The target is an OsmC-like protein from the Bacteroidota/Chlorobiota group.

Target sequence: MRMHLSIEQINDAVQFRGTNGDHDVTIASTGDQEGLSPMEMAALSVVGCSSIDLLTILEKQKQTVDDFHAEIDGTRAEEPPRVFTDLHLHYRLDGDVAPDKVRRAINLSLDKYCSVSNMVDQTATITFAFTVNGEQYEQDEQSPVGD

Starting antibody Fv, numbered sequentially along each chain: VH: EVQLVQSGPELKKPGASVKVSCKASGYTSTKGGTNWVRQAPGQGLEWMGWINSRTGEPTYADDFKGRFVFSLDTSVSTAYLQISSLKAEDTAVYYCERLDPYDNWGQGTLVTVSS VL: DIQVTQSPSSLSASVGDRVTITCITSTDDLDFLNWYQQKPGKVPKLLISGATDLQPGVPSRFSGSGSGTDFTLTISSLQPEDVATYYCLQYDYFLSTFGQGTKVEIK

This is the structural model for those sequences.
Amino acid sequence: MRMHLSIEQINDAVQFRGTNGDHDVTIASTGDQEGLSPMEMAALSVVGCSSIDLLTILEKQKQTVDDFHAEIDGTRAEEPPRVFTDLHLHYRLDGDVAPDKVRRAINLSLDKYCSVSNMVDQTATITFAFTVNGEQYEQDEQSPVGD
Amino acid sequence: EVQLVQSGPELKKPGASVKVSCKASGYTSTKGGTNWVRQAPGQGLEWMGWINSRTGEPTYADDFKGRFVFSLDTSVSTAYLQISSLKAEDTAVYYCERLDPYDNWGQGTLVTVSS
Amino acid sequence: DIQVTQSPSSLSASVGDRVTITCITSTDDLDFLNWYQQKPGKVPKLLISGATDLQPGVPSRFSGSGSGTDFTLTISSLQPEDVATYYCLQYDYFLSTFGQGTKVEIK
């Protein structure tokens, strides 16, 4: 399958409009401009891709997600080309969902299905935590603590 | 509360086309996706494929690549199965099943292909 | 290409008998398995998701077990209303495959 996108400079401040022919994004070169930087777009693609997978997997497992939020924090290398070295995702879900199913779904996405995370994890360590109905869970946490 | 209502039975001749609809009612759902399942008379269930509502991307089982096309119209919460160049062996009941938290199947659409 | 072998293809048992239906897959990297019941003239009904999770409203005599390539649906005490064809569905994110089905009858 072939993907085609283009960018066009939209002002003298080196700000771009990117498009796939149907939808646009604004690409910024600095934090003062409207839009996202290329590295911010890369980070968003990781959390966006994995979030789509997570929700799809949970629906296949007949879980009910009423509300969804996700964040990503990235750390870059000090030396050029200053790639991501660490990315940490935090997913927050409200609904009739089992925490163990959420953990499995995140792992399946990051390890198997999310093409973006599998590209990025060649040079960055990707970790996660998640919240279900106000209770926080860790990536490597197995059974609930009070076993 | 969610119901999947499929279009009515179809009687077609070989070589014709048919388009089966599967409309979700009871809530607005643009999430998940739609599975399509075939059941020929007296036979078992065959998974045909699914269409992802979030990406619009269809996936087809090997035996259903070619003449079978899945599509969506999210503005009316409806999924479609189109079968072109109909053959006698396409005679079957076609089910939709929504990829959502509920075990939701359409009532089935009988497509009969005979000369 | 996923291959799923369901056995037996049919069985006949008495009310109260324990019934076991198995599904074996050609690969162990599948993510999930469901069990469905289809009564004559009806649409399929999900009994068990994720190999072991009994769906709401499904009688507790139904249970699922297994992992990897071997999965089992058990009816601990067969009842007259359990006359149906049972299907497993093996799936991952992209693809699914039904077993051939097991027709359950009462002697």

All structures and binding outcomes here come from computation, not from measurement.

If you make heavy Leu99Gln + Tyr102Glu and light Asp29Gln + Tyr93Lys in the starting design, predicted binding goes down. The model cannot place this design with confidence, so only the old contacts offer clues. Heavy Leu99 rests on target Lys60, the light Asp29 backbone hydrogen-bonds to target Lys112, and heavy Tyr102 has no lasting contact. Light Tyr93, in CDR-L3, hydrogen-bonds to target Asp53 and packs against Thr56, Ile57 and Tyr113. A flexible lysine probably covers that helical surface poorly. The starting design remains the parent.

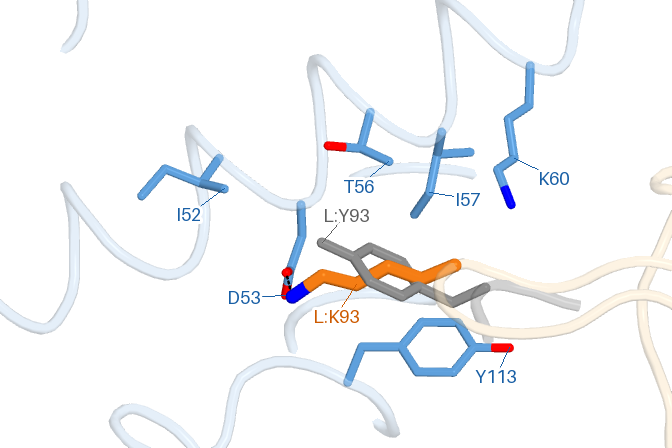
Light Tyr93Lys near target Asp53, Thr56, Ile57, Lys60 and Tyr113, with the old side chain gray, the new one orange and target residues blue. Only one of the repeated predictions is pictured each time, with dashes for its possible hydrogen bonds; a bond that most other predictions lack is treated as absent in the text.

According to the prediction, the heavy Arg54His + Asp100Ser design binds far better than the parent. In CDR-H2, heavy Arg54 gives up a salt bridge to target Glu59 and a hydrogen bond to Thr56, and the compact histidine lies against target Ile52 and Thr56. In CDR-H3, heavy Asp100 only grazes target Glu59 and Lys62, whereas serine makes a backbone hydrogen bond to Lys62. Closer packing and one less acid near target Glu59 may both help. This design becomes the parent.

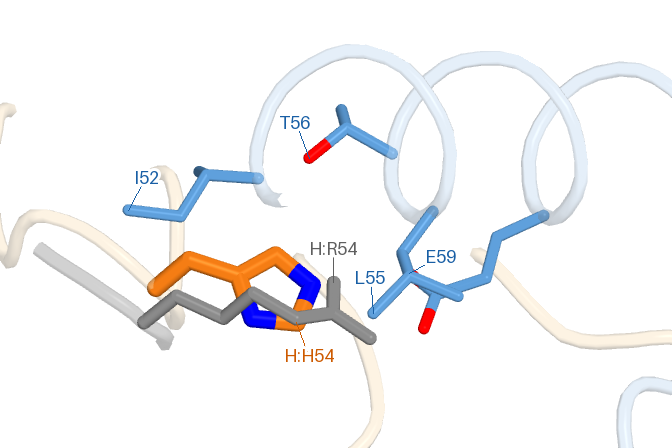
Heavy Arg54His beside target Ile52, Leu55, Thr56 and Glu59.

Once heavy Gly33Tyr + Arg98Pro + Leu99Phe and light Asp31Glu are introduced, the antibody becomes a much weaker binder in the model. Both new rings lean on target Glu59, with heavy position 99 leaving Lys60, and the proline makes a backbone hydrogen bond to target Lys62. Light Asp31, in CDR-L1, has a salt bridge to target Lys112 and further contacts with Arg104, Leu108 and Tyr113. Glutamate only rests on target Arg104, which suggests that side-chain length matters here as well as charge.

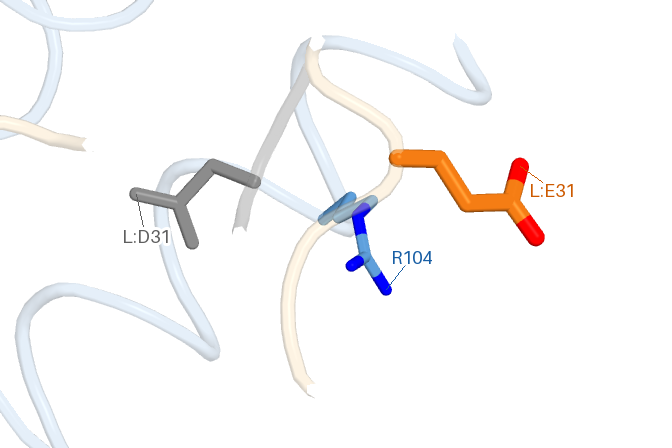
Light Asp31Glu beside target Arg104, with the old binder laid onto the new pose.

With heavy Tyr27Pro + Ser100Lys and light Asp31Glu + Tyr91Pro, the design is expected to grip the target far worse. The pose moves. Light Glu31 forms a salt bridge with target Arg104 but again lacks the links to Lys112 and Tyr113. Light Pro91 still touches target Lys60, without the tyrosine hydroxyl that bonds to its backbone. Heavy Lys100 drops the hydrogen bond to target Lys62, and heavy position 27 stays out of contact. The lost polar links are a plausible cause.

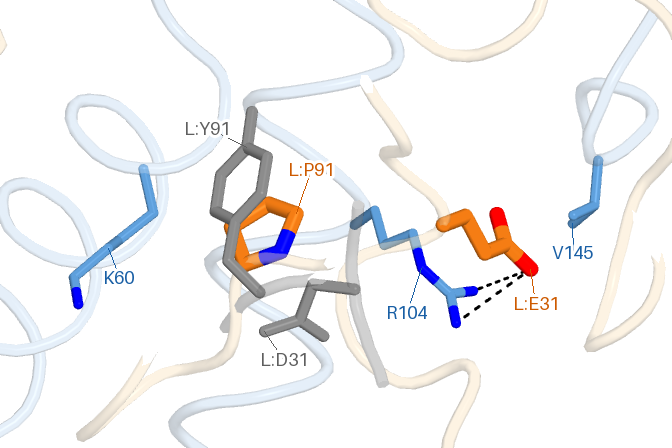
Light Asp31Glu + Tyr91Pro with target Lys60, Arg104 and Val145, the old binder laid onto the new pose.

If you make heavy His54Arg + Ser100Arg, computed binding falls steeply. No reliable pose emerges. The changes replace the histidine that packs on target Ile52 and Thr56 and the serine whose backbone bonds to Lys62. A long, positive side chain may fit badly so near that lysine, though its effect cannot be separated from the return of heavy Arg54.

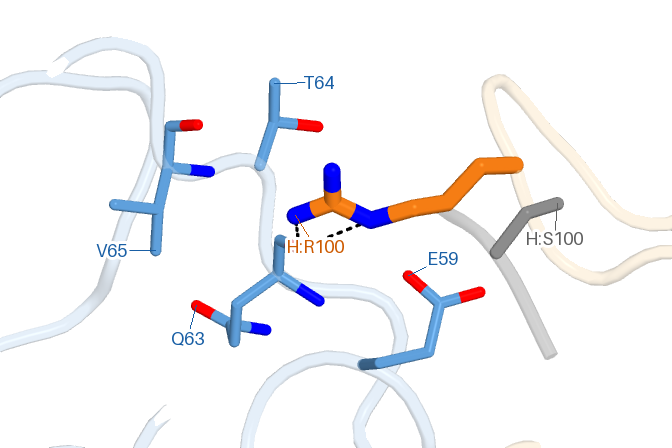
Heavy Ser100Arg near target Glu59, Gln63, Thr64 and Val65.

The prediction has the heavy Tyr27Trp + light Phe94Met design binding far worse than the parent. Its placement is uncertain. Light Phe94 packs against target Tyr113, and methionine may be a poor substitute for that ring-to-ring contact. Heavy Tyr27 makes no consistent contact with the target, but a larger ring could disturb CDR-H1 itself.

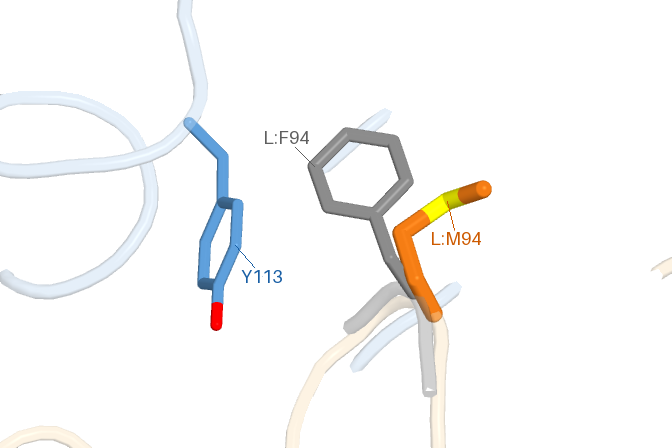
Light Phe94Met next to target Tyr113.

Once heavy His54Arg + Tyr102Asp are in place, the design is predicted to be a weaker binder. Heavy Arg54 recovers its salt bridge to target Glu59 and touches Ile52, but lacks the histidine's packing on Thr56. Heavy position 102 only brushes target Lys62 with either residue. Since heavy Ser100 is retained, this hints that histidine contributes in its own right, and that a salt bridge need not outweigh a close fit.

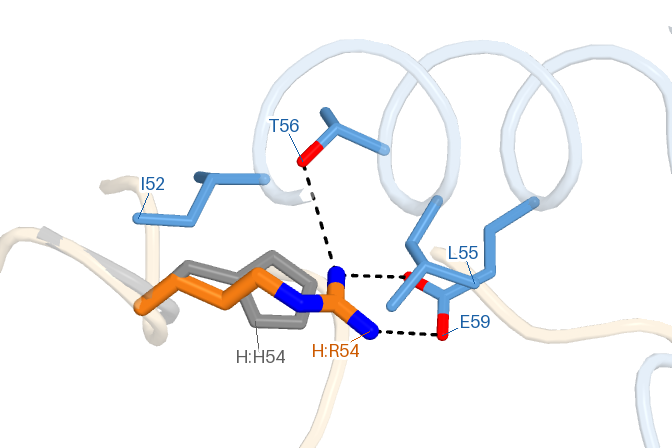
Heavy His54Arg with target Ile52, Leu55, Thr56 and Glu59.

With heavy Asn52Glu + Glu57Asp, the modelled grip on the target is far worse. These CDR-H2 residues have only glancing contacts in the parent, with target Thr56 and Met1 respectively, and the replacements have none that persist. Light Phe32 also comes off target Arg104. Extra negative charge near the target's Asp53 and Glu59 could be unfavorable, but the contacts do not explain so large a drop.

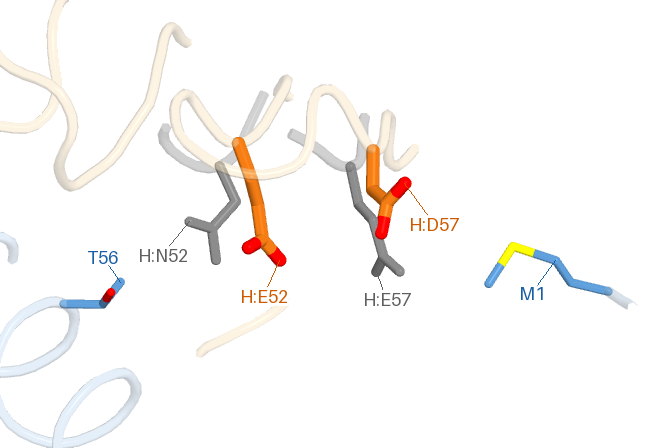
Heavy Asn52Glu + Glu57Asp with target Met1 and Thr56.

Make heavy Gly32Asp + Glu97Arg and light Phe32Tyr + Asp92Tyr, and predicted binding goes down sharply. The model finds no dependable pose. Heavy Glu97 forms a salt bridge with target Lys62 in the parent, so arginine probably turns attraction into repulsion, and heavy Asp32 brings an acid near target Glu59. Light Phe32 sits against target Ile57, Gln61, Arg104 and Leu108, where a hydroxyl may be awkward. Light Asp92 only skims the target. Any of the four could contribute.

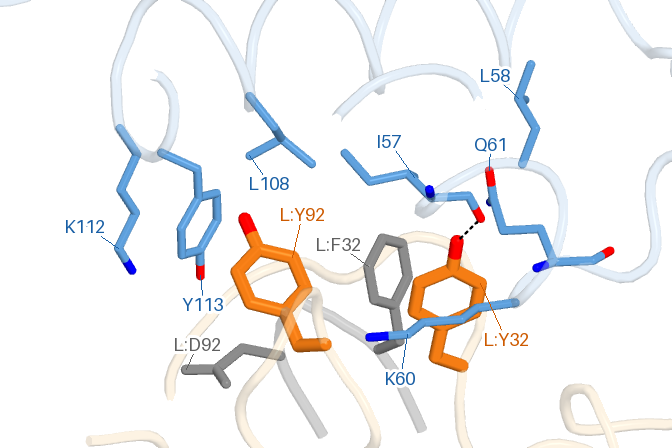
Light Phe32Tyr + Asp92Tyr among target Ile57, Lys60, Gln61, Leu108, Lys112 and Tyr113.

According to the model, the light Phe32Leu + Tyr93Arg design binds worse than the parent. The smaller leucine keeps target Gln61 and Leu108 but no longer reaches Ile57 or Arg104. Arginine gains a salt bridge to target Asp53, yet it too loses Ile57. With both rings gone, that hydrophobic residue is probably less well covered, and the new charge pair does not appear to compensate.

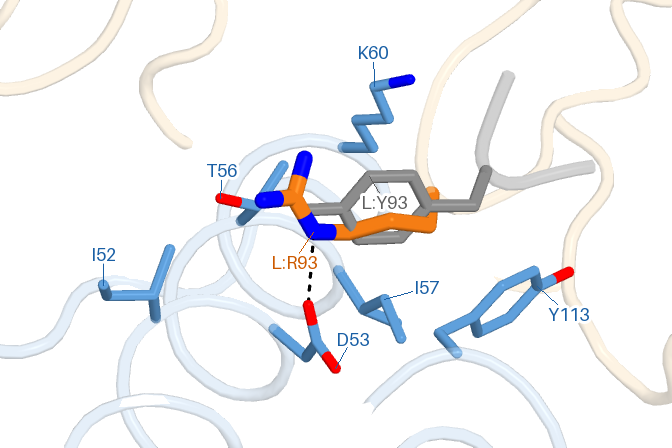
Light Tyr93Arg near target Asp53, Thr56, Ile57, Lys60 and Tyr113.

Introducing heavy Ser100Phe + Asp103Glu and light Asp31Gly + Tyr93Ser gives a binder that is predicted to be much weaker. No pose can be trusted. Glycine and serine strip away the light-chain side chains that engage target Lys112, Tyr113, Asp53 and Ile57, a likely source of the loss. Phenylalanine also adds bulk beside target Lys62, while heavy Asp103 has no regular contact in the parent.

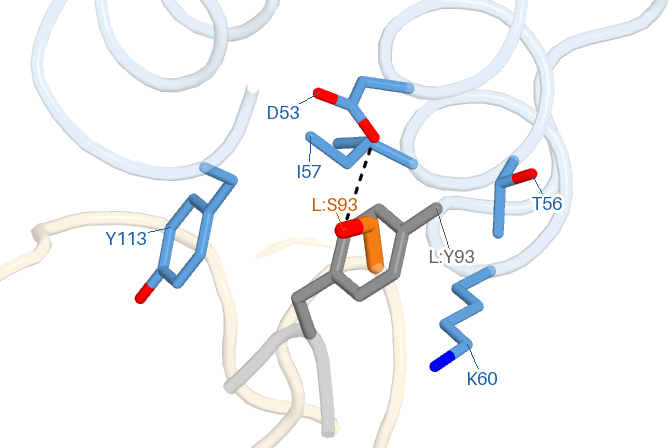
Light Tyr93Ser near target Asp53, Thr56, Ile57, Lys60 and Tyr113.

With heavy Pro101Arg + light Asn34Asp, the design is predicted to grip the target better. Heavy Pro101 simply rests on target Thr64. Arginine reaches target Asp96 for a salt bridge, and its backbone, which now has the amide hydrogen that proline lacks, bonds to the backbone of Lys62. Light Asp34, where asparagine had no stable contact, puts a negative charge just within reach of that lysine.

The pose shifts, adding hydrogen bonds from heavy Gly33 to target Glu59 and from heavy Asn52 to Thr56, while heavy Ser100 loses its bond to Lys62. The gain may come from this reseating as well as from the new charges. This design is the new parent.

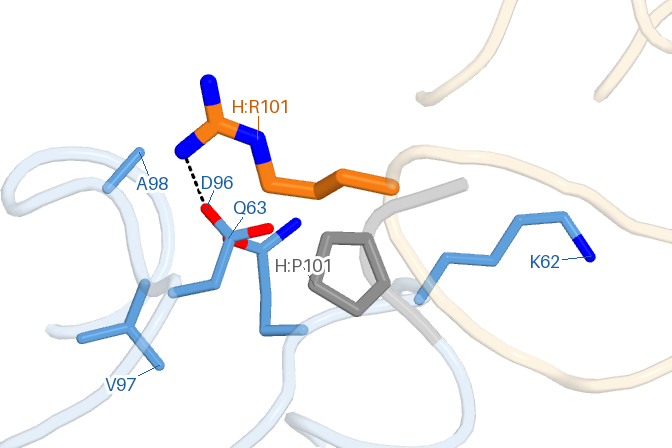
Heavy Pro101Arg with target Lys62, Gln63 and Asp96, the old binder laid onto the new pose.

If you make heavy Gly33Glu + Asn52His and light Asp29Glu + Ser96Thr, expected binding drops a long way. Heavy Glu33 gains a salt bridge to target Lys60 but loses glycine's backbone bond to Glu59. Heavy His52 and light Thr96 lose hydrogen bonds to target Thr56 and Lys60 respectively, and light Glu29 trades a salt bridge with Lys112 for a backbone bond. The pose shifts and heavy Trp50 lifts off the target helix, suggesting that these positions leave little room for larger residues.

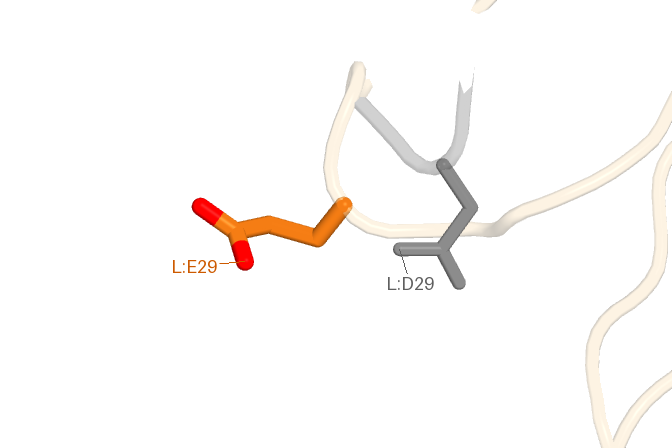
Light Asp29Glu, with the old binder laid onto the new pose and no target residue near enough to draw.

The heavy Glu97Trp + light Asp29Tyr design is computed to bind far worse than the parent. Each change replaces an acid that pairs with a target lysine, Lys62 for heavy Glu97 and Lys112 for light Asp29. The tryptophan finds no firm contact and the tyrosine hardly reaches Lys112, while CDR-H2 loses hydrogen bonds to target Thr56 and Glu59. Aromatic bulk seems a poor exchange for charge at these sites.

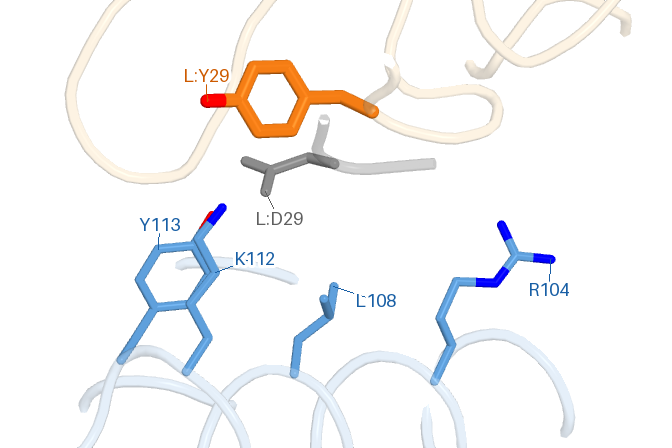
Light Asp29Tyr near target Arg104, Leu108, Lys112 and Tyr113.

Once heavy Trp50Glu + Arg101His and light Asp29Ile + Tyr93Leu are introduced, the design becomes a far weaker binder by prediction. Heavy Trp50 spans target Thr56, Glu59 and Lys60, whereas glutamate offers only a salt bridge to Lys60. Heavy His101 and light Ile29 give up the salt bridges to target Asp96 and Lys112. Light Leu93 keeps some packing but loses target Ile57 and the hydrogen bond to Asp53. The pose moves, and the losses probably add up.

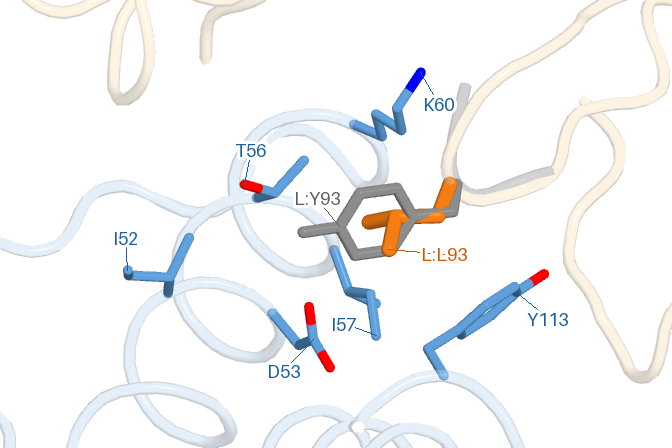
Light Tyr93Leu near target Asp53, Thr56, Ile57, Lys60 and Tyr113.

With heavy Lys31Arg + Gly56Phe + Tyr102Asp and light Leu30Asn, the predicted grip on the target is better. Heavy Lys31 hydrogen-bonds to the backbone of target Asp66, while arginine only brushes Thr64, Val65 and Asp66. The other three positions have little or no contact before or after, so direct contacts do not account for the gain. It may be indirect: heavy Asp103 now packs on target Lys62, light Asp31 packs on Arg104, and light Tyr91 bonds to the Lys60 backbone. All four changes carry forward into the parent.

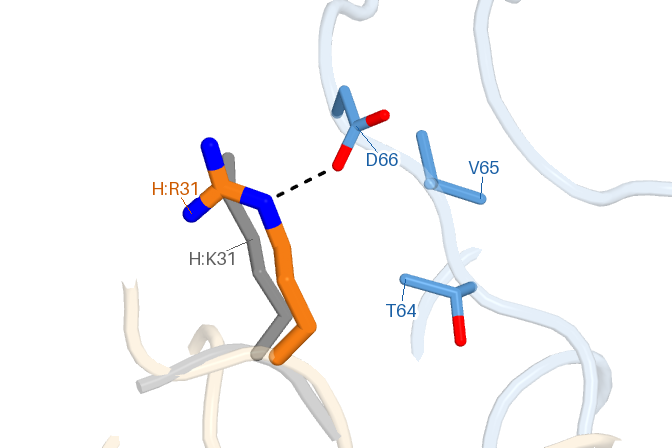
Heavy Lys31Arg beside target Thr64, Val65 and Asp66.

If you make heavy Ser53Asp + Asp103Lys, modelled binding goes down greatly. Heavy Ser53 hydrogen-bonds to target Glu59 through both backbone and side chain, and aspartate keeps neither bond. Heavy Lys103 still touches target Lys62 but cannot form the aspartate's salt bridge. Both changes set like charges near each other, which probably explains the loss.

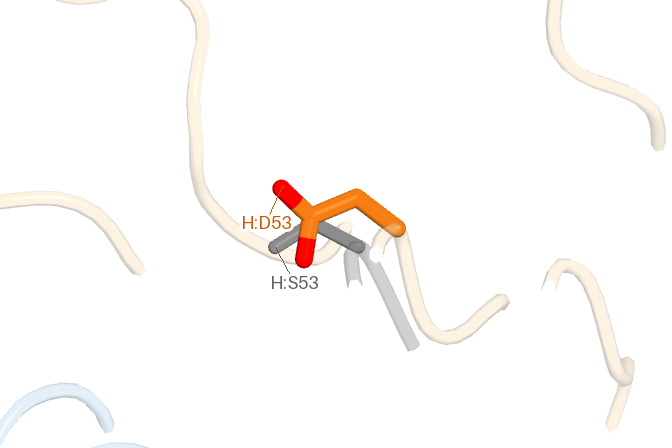
Heavy Ser53Asp, with the old binder laid onto the new pose and no target residue close enough to show.

The best design overall carries heavy Lys31Arg + Arg54His + Gly56Phe + Asp100Ser + Pro101Arg + Tyr102Asp and light Leu30Asn + Asn34Asp. It is predicted to bind far better than the starting design, with a confidently modelled interface.

Final sequence: VH: EVQLVQSGPELKKPGASVKVSCKASGYTSTRGGTNWVRQAPGQGLEWMGWINSHTFEPTYADDFKGRFVFSLDTSVSTAYLQISSLKAEDTAVYYCERLSRDDNWGQGTLVTVSS VL: DIQVTQSPSSLSASVGDRVTITCITSTDDNDFLDWYQQKPGKVPKLLISGATDLQPGVPSRFSGSGSGTDFTLTISSLQPEDVATYYCLQYDYFLSTFGQGTKVEIK

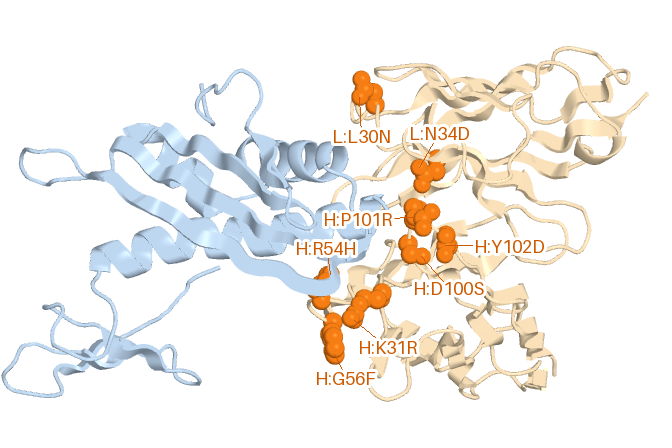
The whole final complex, with the target pale blue, the binder pale orange and side chains that differ from the start as orange spheres.

The predictions favor a binder that surrounds the target's Lys62 loop with acids, here heavy Glu97, heavy Asp103 and light Asp34, while heavy Arg101 bonds to the loop's backbone and pairs with target Asp96. Light Asp31 and light Asp53 meet target Arg104 and Lys101 on a nearby helix.

Along the helix from target Asp53 to Gln61, they favor aromatic packing backed by small, neutral hydrogen-bonding residues. Heavy Trp50 and His54 and light Phe32, Tyr91 and Tyr93 supply the rings, with light Phe94 against target Tyr113. Heavy Gly33 and Ser53 bond to target Glu59, heavy Asn52 to Thr56, and light Ser96 to Lys60.

Because every design combines changes, the warnings for single positions are inferences. The predictions argue against adding acids near target Glu59, reversing the acids that face Lys62, lengthening or removing light Asp29 and Asp31, and giving up an interface ring to gain one salt bridge.